An arginine in a loop, a few residues along from an aspartate and an isoleucine, marked one part of the site addressed by this antibody Fv; a helix rich in acidic side chains formed another. The target was a VRR-NUC domain-containing protein from Lactobacillales. Every structure and binding effect described here was computed, and none was measured.

Target sequence: MESEHSVQSNIMMELSKSGCTVFRSNAGKVRTYDGRNIVLFPKGTPDLLGFRHADGKMFFVEVKNDIGRLRPDQIRFAKFIRQFPVLYGVARSVDDALEIIEGK

Starting Fv: VH: EVQLVQSGAEVKKPGSSVKVSCKASGGTKYLGRISWVRQAPGQGLEWMGVITSSSGTTNYAQKFQGRVTITADESTSTAYMELSSLRSEDTAVYYCARRSADSMGYSSWGQGTLVTVSS VL: NFMLTQPHSVSESPGKTVTISCTRSSGSIGSYYVQWYQQRPGSAPTTVIYEDDKRPSGVPDRFSGSIDSSSNSASLTISGLKTEDEADYYCQSSDSSQYVWVFGGGTKLTVL

The predicted pose of the binder on its target:
Amino acid sequence: MESEHSVQSNIMMELSKSGCTVFRSNAGKVRTYDGRNIVLFPKGTPDLLGFRHADGKMFFVEVKNDIGRLRPDQIRFAKFIRQFPVLYGVARSVDDALEIIEGK
Amino acid sequence: EVQLVQSGAEVKKPGSSVKVSCKASGGTKYLGRISWVRQAPGQGLEWMGVITSSSGTTNYAQKFQGRVTITADESTSTAYMELSSLRSEDTAVYYCARRSADSMGYSSWGQGTLVTVSS
Amino acid sequence: NFMLTQPHSVSESPGKTVTISCTRSSGSIGSYYVQWYQQRPGSAPTTVIYEDDKRPSGVPDRFSGSIDSSSNSASLTISGLKTEDEADYYCQSSDSSQYVWVFGGGTKLTVL
Repeated sequence: MESEHSVQSNIMMELSKSGCTVFRSNAGKVRTYDGRNIVLFPKGTPDLLGFRHADGKMFFVEVKNDIGRLRPDQIRFAKFIRQFPVLYGVARSVDDALEIIEGK
Repeated sequence: EVQLVQSGAEVKKPGSSVKVSCKASGGTKYLGRISWVRQAPGQGLEWMGVITSSSGTTNYAQKFQGRVTITADESTSTAYMELSSLRSEDTAVYYCARRSADSMGYSSWGQGTLVTVSS
Repeated sequence: NFMLTQPHSVSESPGKTVTISCTRSSGSIGSYYVQWYQQRPGSAPTTVIYEDDKRPSGVPDRFSGSIDSSSNSASLTISGLKTEDEADYYCQSSDSSQYVWVFGGGTKLTVL
């Protein structure tokens, strides 16, 4: 079975080849070396985000394995983000991710 | 939005093989994930397997392991299902089905291909 | 492996409400998404519910889906029944291996 991490890595590679700049998000909090807490992206933020070079259109791609369900925080993010003119989708393969970035 | 058009009906003898095609058009240029589902006369739907076209990765129902081969050709936007060692019990309508990104349900179904296995 | 069990047939009068059950034999029904398909005689199936309770565009809101963890089942509910709803209905889900999708045995809905 291909892990979510492996699917994510393949998606990042292929999106980069397809005229996109893509970043991996980190959500939650981390503790710095000097003991401070840094708040990262909110829980529910999709695994991948970036922009399409042709028009600068931002995208968010939530990565799941073939059967994975969205968590409640991911569902809330999806409902929120779909109000705006950005690309959003759930990708379970490279094909899914490429289809998402074709959007309007 | 994506339309799936399957190859025509076939009549086959027991022991032979059949290869059914499924051509995608409209919507996106990516073939994506194509599943094959069959239905014997008067019976329910039976899932056979799936291909993820970008990687060529396949998964087959245990019942069909060793007899089914699913392939995809992105350059022609066509998926294929080949079933070998045909028996009369393989007489069925064979459907291809595609799910879009952002969905666990099939958004498109082919029209079906009747395969009749008779001596 | 798991099975999805549906009643063989259900019937109800136009204007009434019918519920078709789909019981999972092993594993939790709530761990994997459930889809529902409608198949009219002589036609390919179409999706009426996906991801437990979502409707594709064009499917009327009198079709709804739900999950009941206590009975380990999913349900398709059709209110305001119309004669055009007469069809076979199939539930579908997946297993923990993610390699296999499973259909229920199907339910023939008769609208009398």

Numbering runs sequentially along each chain and follows no antibody scheme. Binder residues carry the prefix VH or VL, and residues without one belong to the target.

In the starting model, that arginine, R69, lay against VL Y33, paired with VL D52 and hydrogen-bonded to the backbone of VL G30. Nearby, D66 formed salt bridges with VH R33 and VH R99. The VH loops covered the acidic helix at D95, D96, E99 and E102, while CDR-H3 also reached a strand at V90.

The first variant carried VH D102S, and the prediction, in short, was worse binding. The aspartate had paired with R82, rested on G89 and hydrogen-bonded to the V90 backbone, in part through its own main chain. The serine variant could not be placed reliably on the target, so the cause remained uncertain, although losing the charge pair may have mattered in this setting. The starting design remained the incumbent.

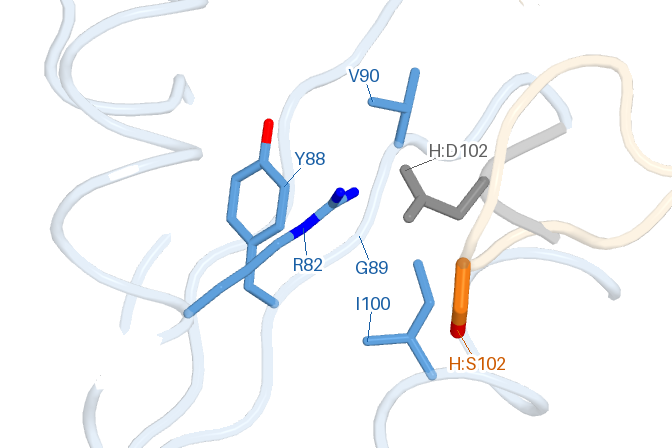
VH D102S near target R82, G89 and V90, with the old side chain in gray, the new one in orange and target residues in blue. The close-ups each come from a single predicted structure, whose polar contacts are dashed; only those that persist from model to model count as bonds in the text.

With VH G32Y/VL Y33P in place, predicted binding was far weaker than for the incumbent, and no dependable pose emerged. VL Y33 had both supported R69 and hydrogen-bonded to the L70 backbone, roles for which proline lacks the reach and the hydroxyl. VH G32 had only grazed D95, and a tyrosine there may have been crowded. Either mutation could have been responsible.

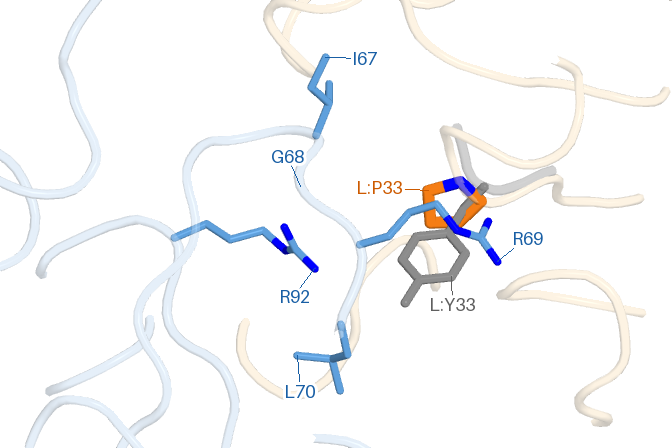
VL Y33P, laid onto the earlier design's pose, near target R69 and L70.

According to the model, VH K29F probably impaired recognition severely. The lysine had merely brushed E102, yet the phenylalanine variant yielded no trustworthy complex. So slight a contact did not explain so large an effect, though a positive charge near the acidic helix may have helped at a distance.

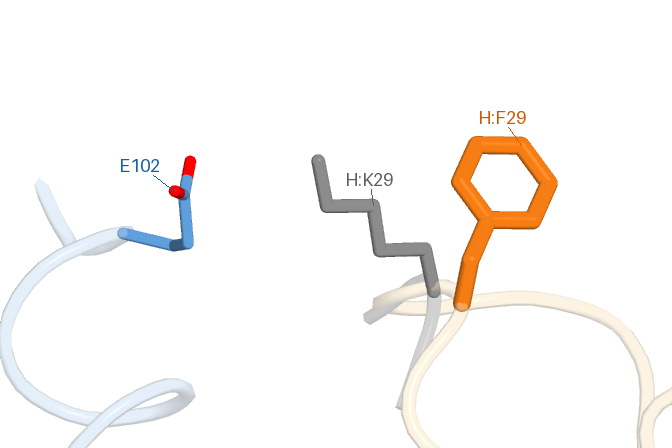
VH K29F beside target E102.

Against the target, the VH Y30R form was predicted to perform better than the incumbent. The tyrosine had rested on L98 and E102. Arginine kept the contact with L98 and made a salt bridge to E102, while VH T28 lost its hold on E99 and E102. Arginine plausibly suited this spot because its aliphatic stem can lie against a leucine while its charged tip meets a carboxylate. The mutation was carried forward.

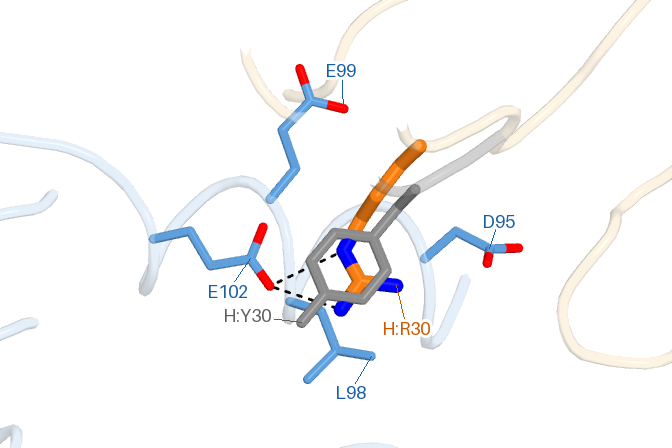
VH Y30R with target D95, L98, E99 and E102.

For VH G32K/VH S53W, the computed verdict was worse binding. Both original residues had only skimmed D95. The lysine now lay against D95 and E99 and formed salt bridges with D96 and E99, and the tryptophan settled on D95. However, VH R98 lost its salt bridge to E99, and VH A101 came away from I100. The larger side chains may have gained their contacts at the expense of better ones, and the pair was dropped.

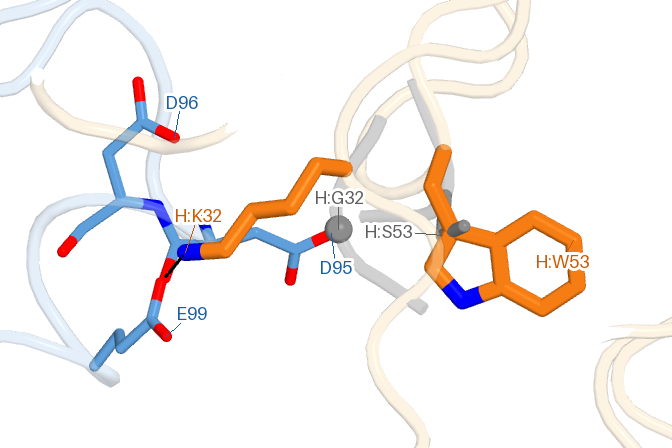
VH G32K/VH S53W with target D95, D96 and E99.

With VH R33D/VL Y32D, modelled binding fell far below the incumbent's, and the complex could not be confidently described. In the incumbent, VH R33 bridged D66 and D96 and hydrogen-bonded to S93, while VL Y32 covered I67. An aspartate facing those carboxylates would be expected to repel them, but that cost could not be separated from the loss of the tyrosine.

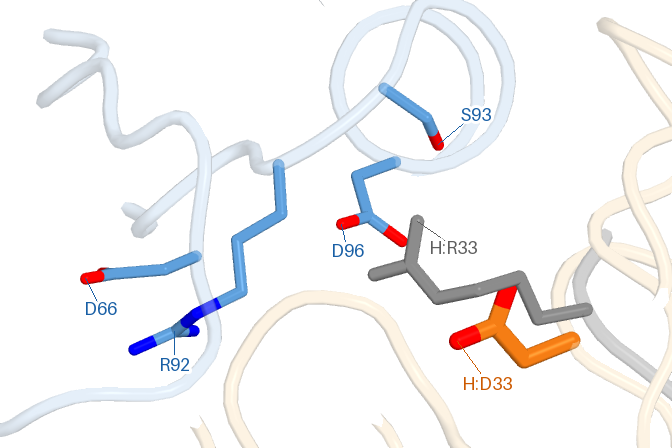
VH R33D with target D66, R92, S93 and D96.

Per the model, VL W101R probably enhanced recognition. The tryptophan had lain against I67, whereas the arginine formed a salt bridge with the adjacent D66. VL S94 picked up a contact with I67, and VH S54 lost one with V94. The binder thus seemed to gain a charge pair without leaving the isoleucine bare. This variant became the incumbent.

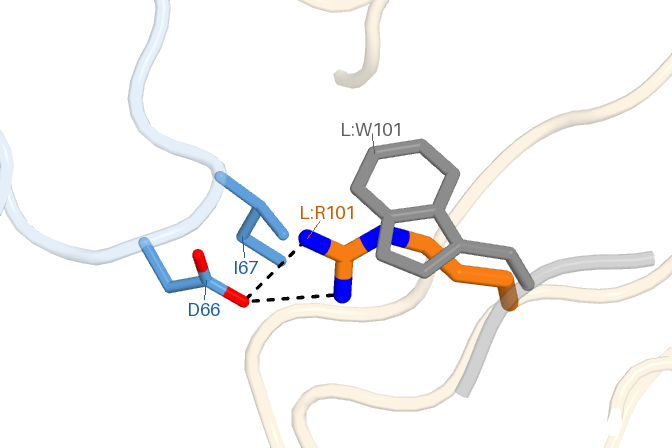
VL W101R beside target D66 and I67.

The VH S100R/VH D102S form outperformed the incumbent in the prediction, and both mutations were kept. VH position 100 barely reached E99 as either serine or arginine. VH D102 had by now only a glancing contact with R82, and serine restored the hydrogen bonds to the V90 backbone. The same serine had fared worse in the starting design, where the aspartate was well engaged and had more to lose. The changed setting, or a more positive loop beside the acidic helix, might explain the difference, but neither mutation could be credited alone.

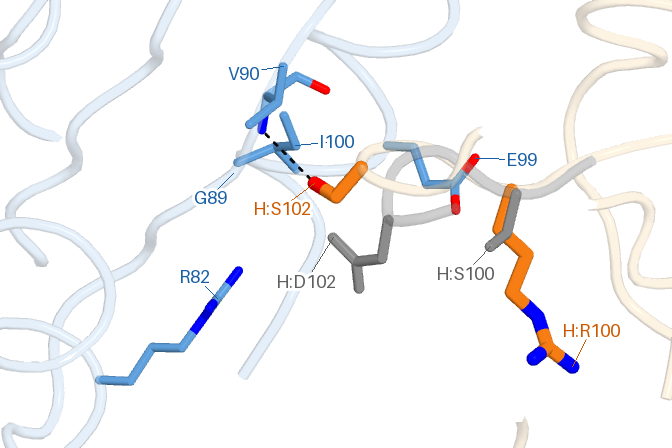
VH S100R/VH D102S with target R82, V90 and E99.

The forecast for VH R100Y/VL Y33R was much worse binding, with no reliable placement of the Fv. VH R100 had scarcely met E99, whereas VL Y33 had engaged R69 and the L70 backbone. Replacing that ring with a positive charge next to R69 was a likely liability, though the VH mutation may have contributed.

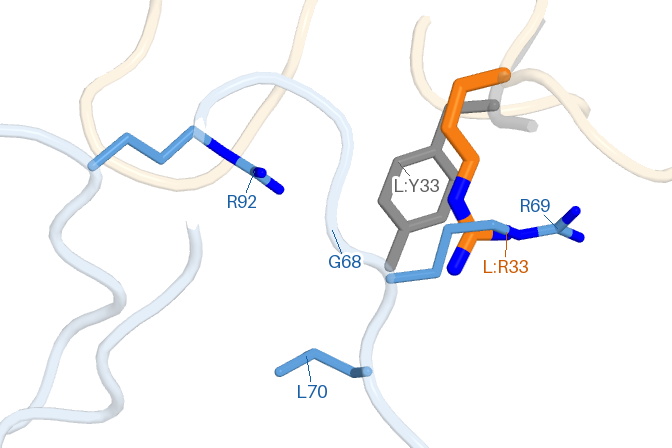
VL Y33R with target G68, R69, L70 and R92.

With VL Y33E alone, binding was predicted to be far weaker than for the incumbent. Although opposite in charge to R69, the glutamate hardly touched it, and the hydrogen bond to L70 disappeared. New contacts elsewhere, from VH R30 to E99 and from the VL Y32 backbone to R69, did not compensate. The position appeared to need the broad ring and hydrogen-bond donor of tyrosine more than a complementary charge.

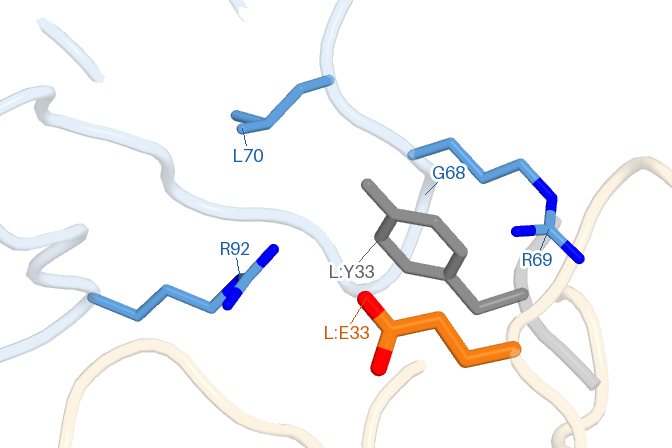
VL Y33E with target G68, R69, L70 and R92.

By the model's account, VH R100S/VL G30D probably impaired recognition. The contacts offered little explanation: VL D30 kept the backbone hydrogen bond that glycine had made to R69, and VH S100 stayed at the fringe of D96 and E99, much as arginine had with E99. Both mutations made the binder more negative against a largely acidic site, and losing glycine may also have strained the VL loop.

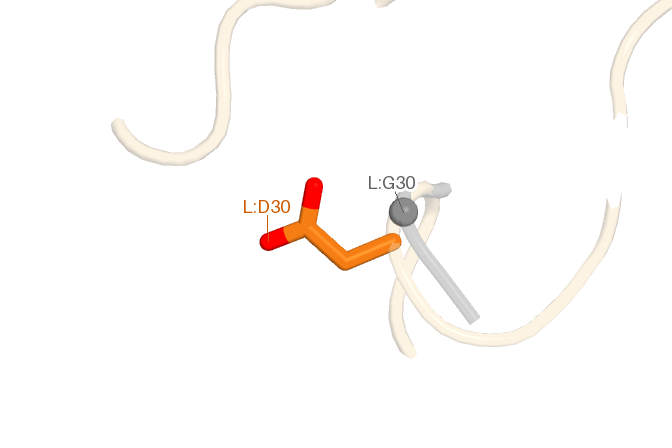
VL G30D, with no target residue near enough to be drawn.

The VH R100Y/VH A101E form was computed to perform far worse than the incumbent. VH A101 had nestled among D96, E99 and I100, its backbone hydrogen-bonded to E99. Glutamate retained contact only with E99, setting like charges side by side, and the tyrosine found no lasting partner. VH S102 also lost its main-chain bond to V90, and new salt bridges from VH K29 to E102 and VH R99 to D66 were not enough. A bulky acid in a snug acidic niche seemed the likeliest cause, although the tyrosine was never tested alone.

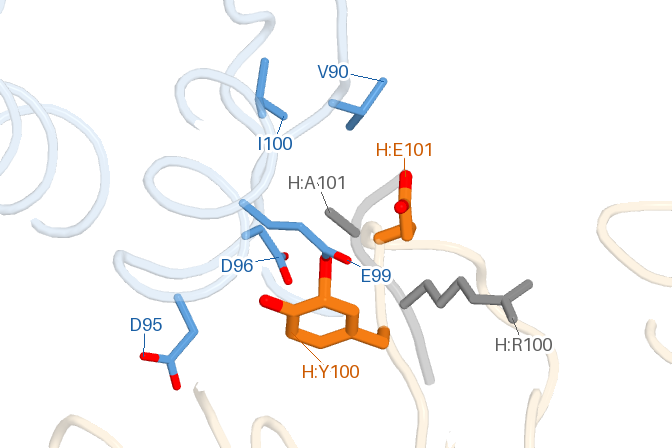
VH R100Y/VH A101E with target V90, D96, E99 and I100.

For VL D53N, the prediction amounted to no change. Neither aspartate nor asparagine made a persistent contact with the target, so the charge removed was presumably too peripheral to matter. The incumbent stood.

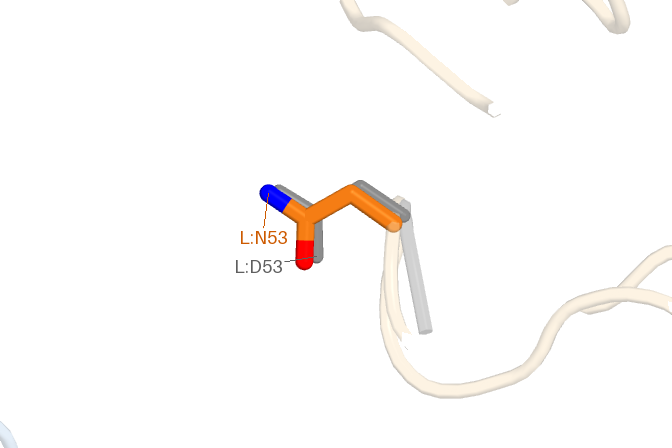
VL D53N, with no target residue within drawing range.

With VL Y32N/VL Y99G in place, predicted binding was stronger than for the incumbent, and the pair was adopted. VL Y32 had leaned on I67, and VL Y99 on M1, D66 and I67. Their smaller replacements only grazed those residues, with the asparagine also brushing R69, while VH M104 gained a contact with I67. Removing the rings may have let the Fv seat more comfortably, but the contacts did not clearly account for the gain or show which mutation supplied it.

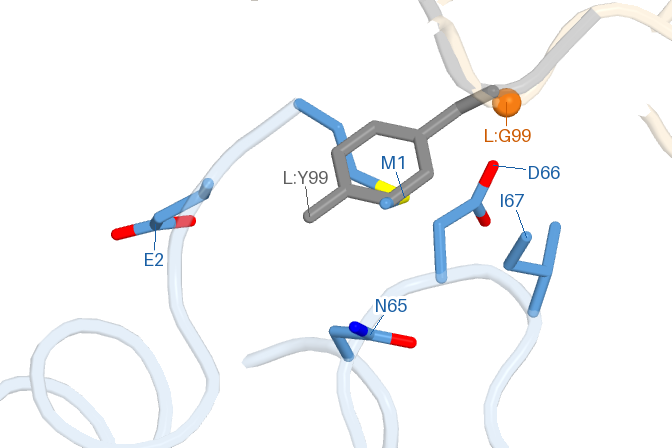
VL Y99G with target M1, D66 and I67.

Taken alone, VH G32K probably impaired recognition in the model. Where glycine had just reached D95, lysine formed a salt bridge to E99, and VH R33 and VH R99 gained bonds to R92 and D66, respectively. Along the helix, however, VH K29 left E102, VH R30 left L98 and VH S54 lost its backbone hydrogen bond to D95. As in the earlier variant with this lysine, a new charge pair apparently came at the cost of its neighbors' fit.

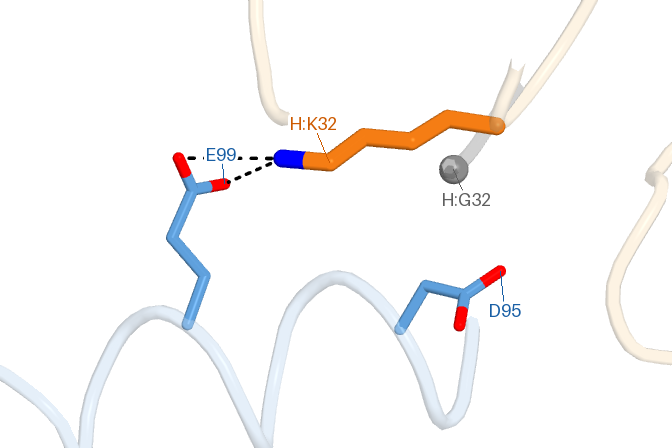
VH G32K with target D95 and E99.

The best design overall combined VH Y30R/VH S100R/VH D102S with VL Y32N/VL Y99G/VL W101R. It was predicted to bind far better than the starting Fv, and its interface was modelled with confidence.

Final Fv: VH: EVQLVQSGAEVKKPGSSVKVSCKASGGTKRLGRISWVRQAPGQGLEWMGVITSSSGTTNYAQKFQGRVTITADESTSTAYMELSSLRSEDTAVYYCARRRASSMGYSSWGQGTLVTVSS VL: NFMLTQPHSVSESPGKTVTISCTRSSGSIGSNYVQWYQQRPGSAPTTVIYEDDKRPSGVPDRFSGSIDSSSNSASLTISGLKTEDEADYYCQSSDSSQGVRVFGGGTKLTVL

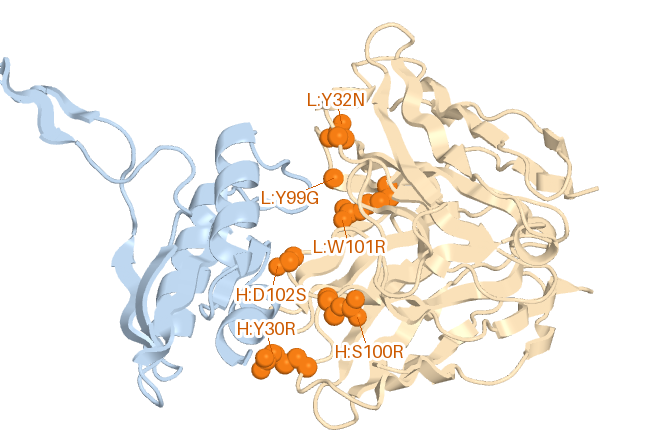
The whole final complex, with the target in pale blue, the binder in pale orange and the side chains that differ from the start as orange spheres.

Taken together, the predictions favored arginines placed directly against the target's carboxylates: VH R30 at E102, VH R33 and VL R101 at D66, and VH R99 at D96. They favored small residues where the binder's backbone approached closely, with VH S54 at D95, VH A101 against the helix and, in the company of VH R100, VH S102 along V90. At R69 they favored tyrosine at VL position 33, supported by VL D52 and the VL G30 backbone. Around I67, contact from VH M104 and VL S94 was preferred to the original cluster of aromatic rings.

The clearest things to avoid were glutamate in place of VL Y33 and phenylalanine in place of VH K29. Every variant that enlarged VH G32 or introduced an acidic side chain also fared worse, though most carried a second mutation. Added positive charge was no guarantee of predicted affinity, and seemed to pay only where the side chain also fitted its surroundings.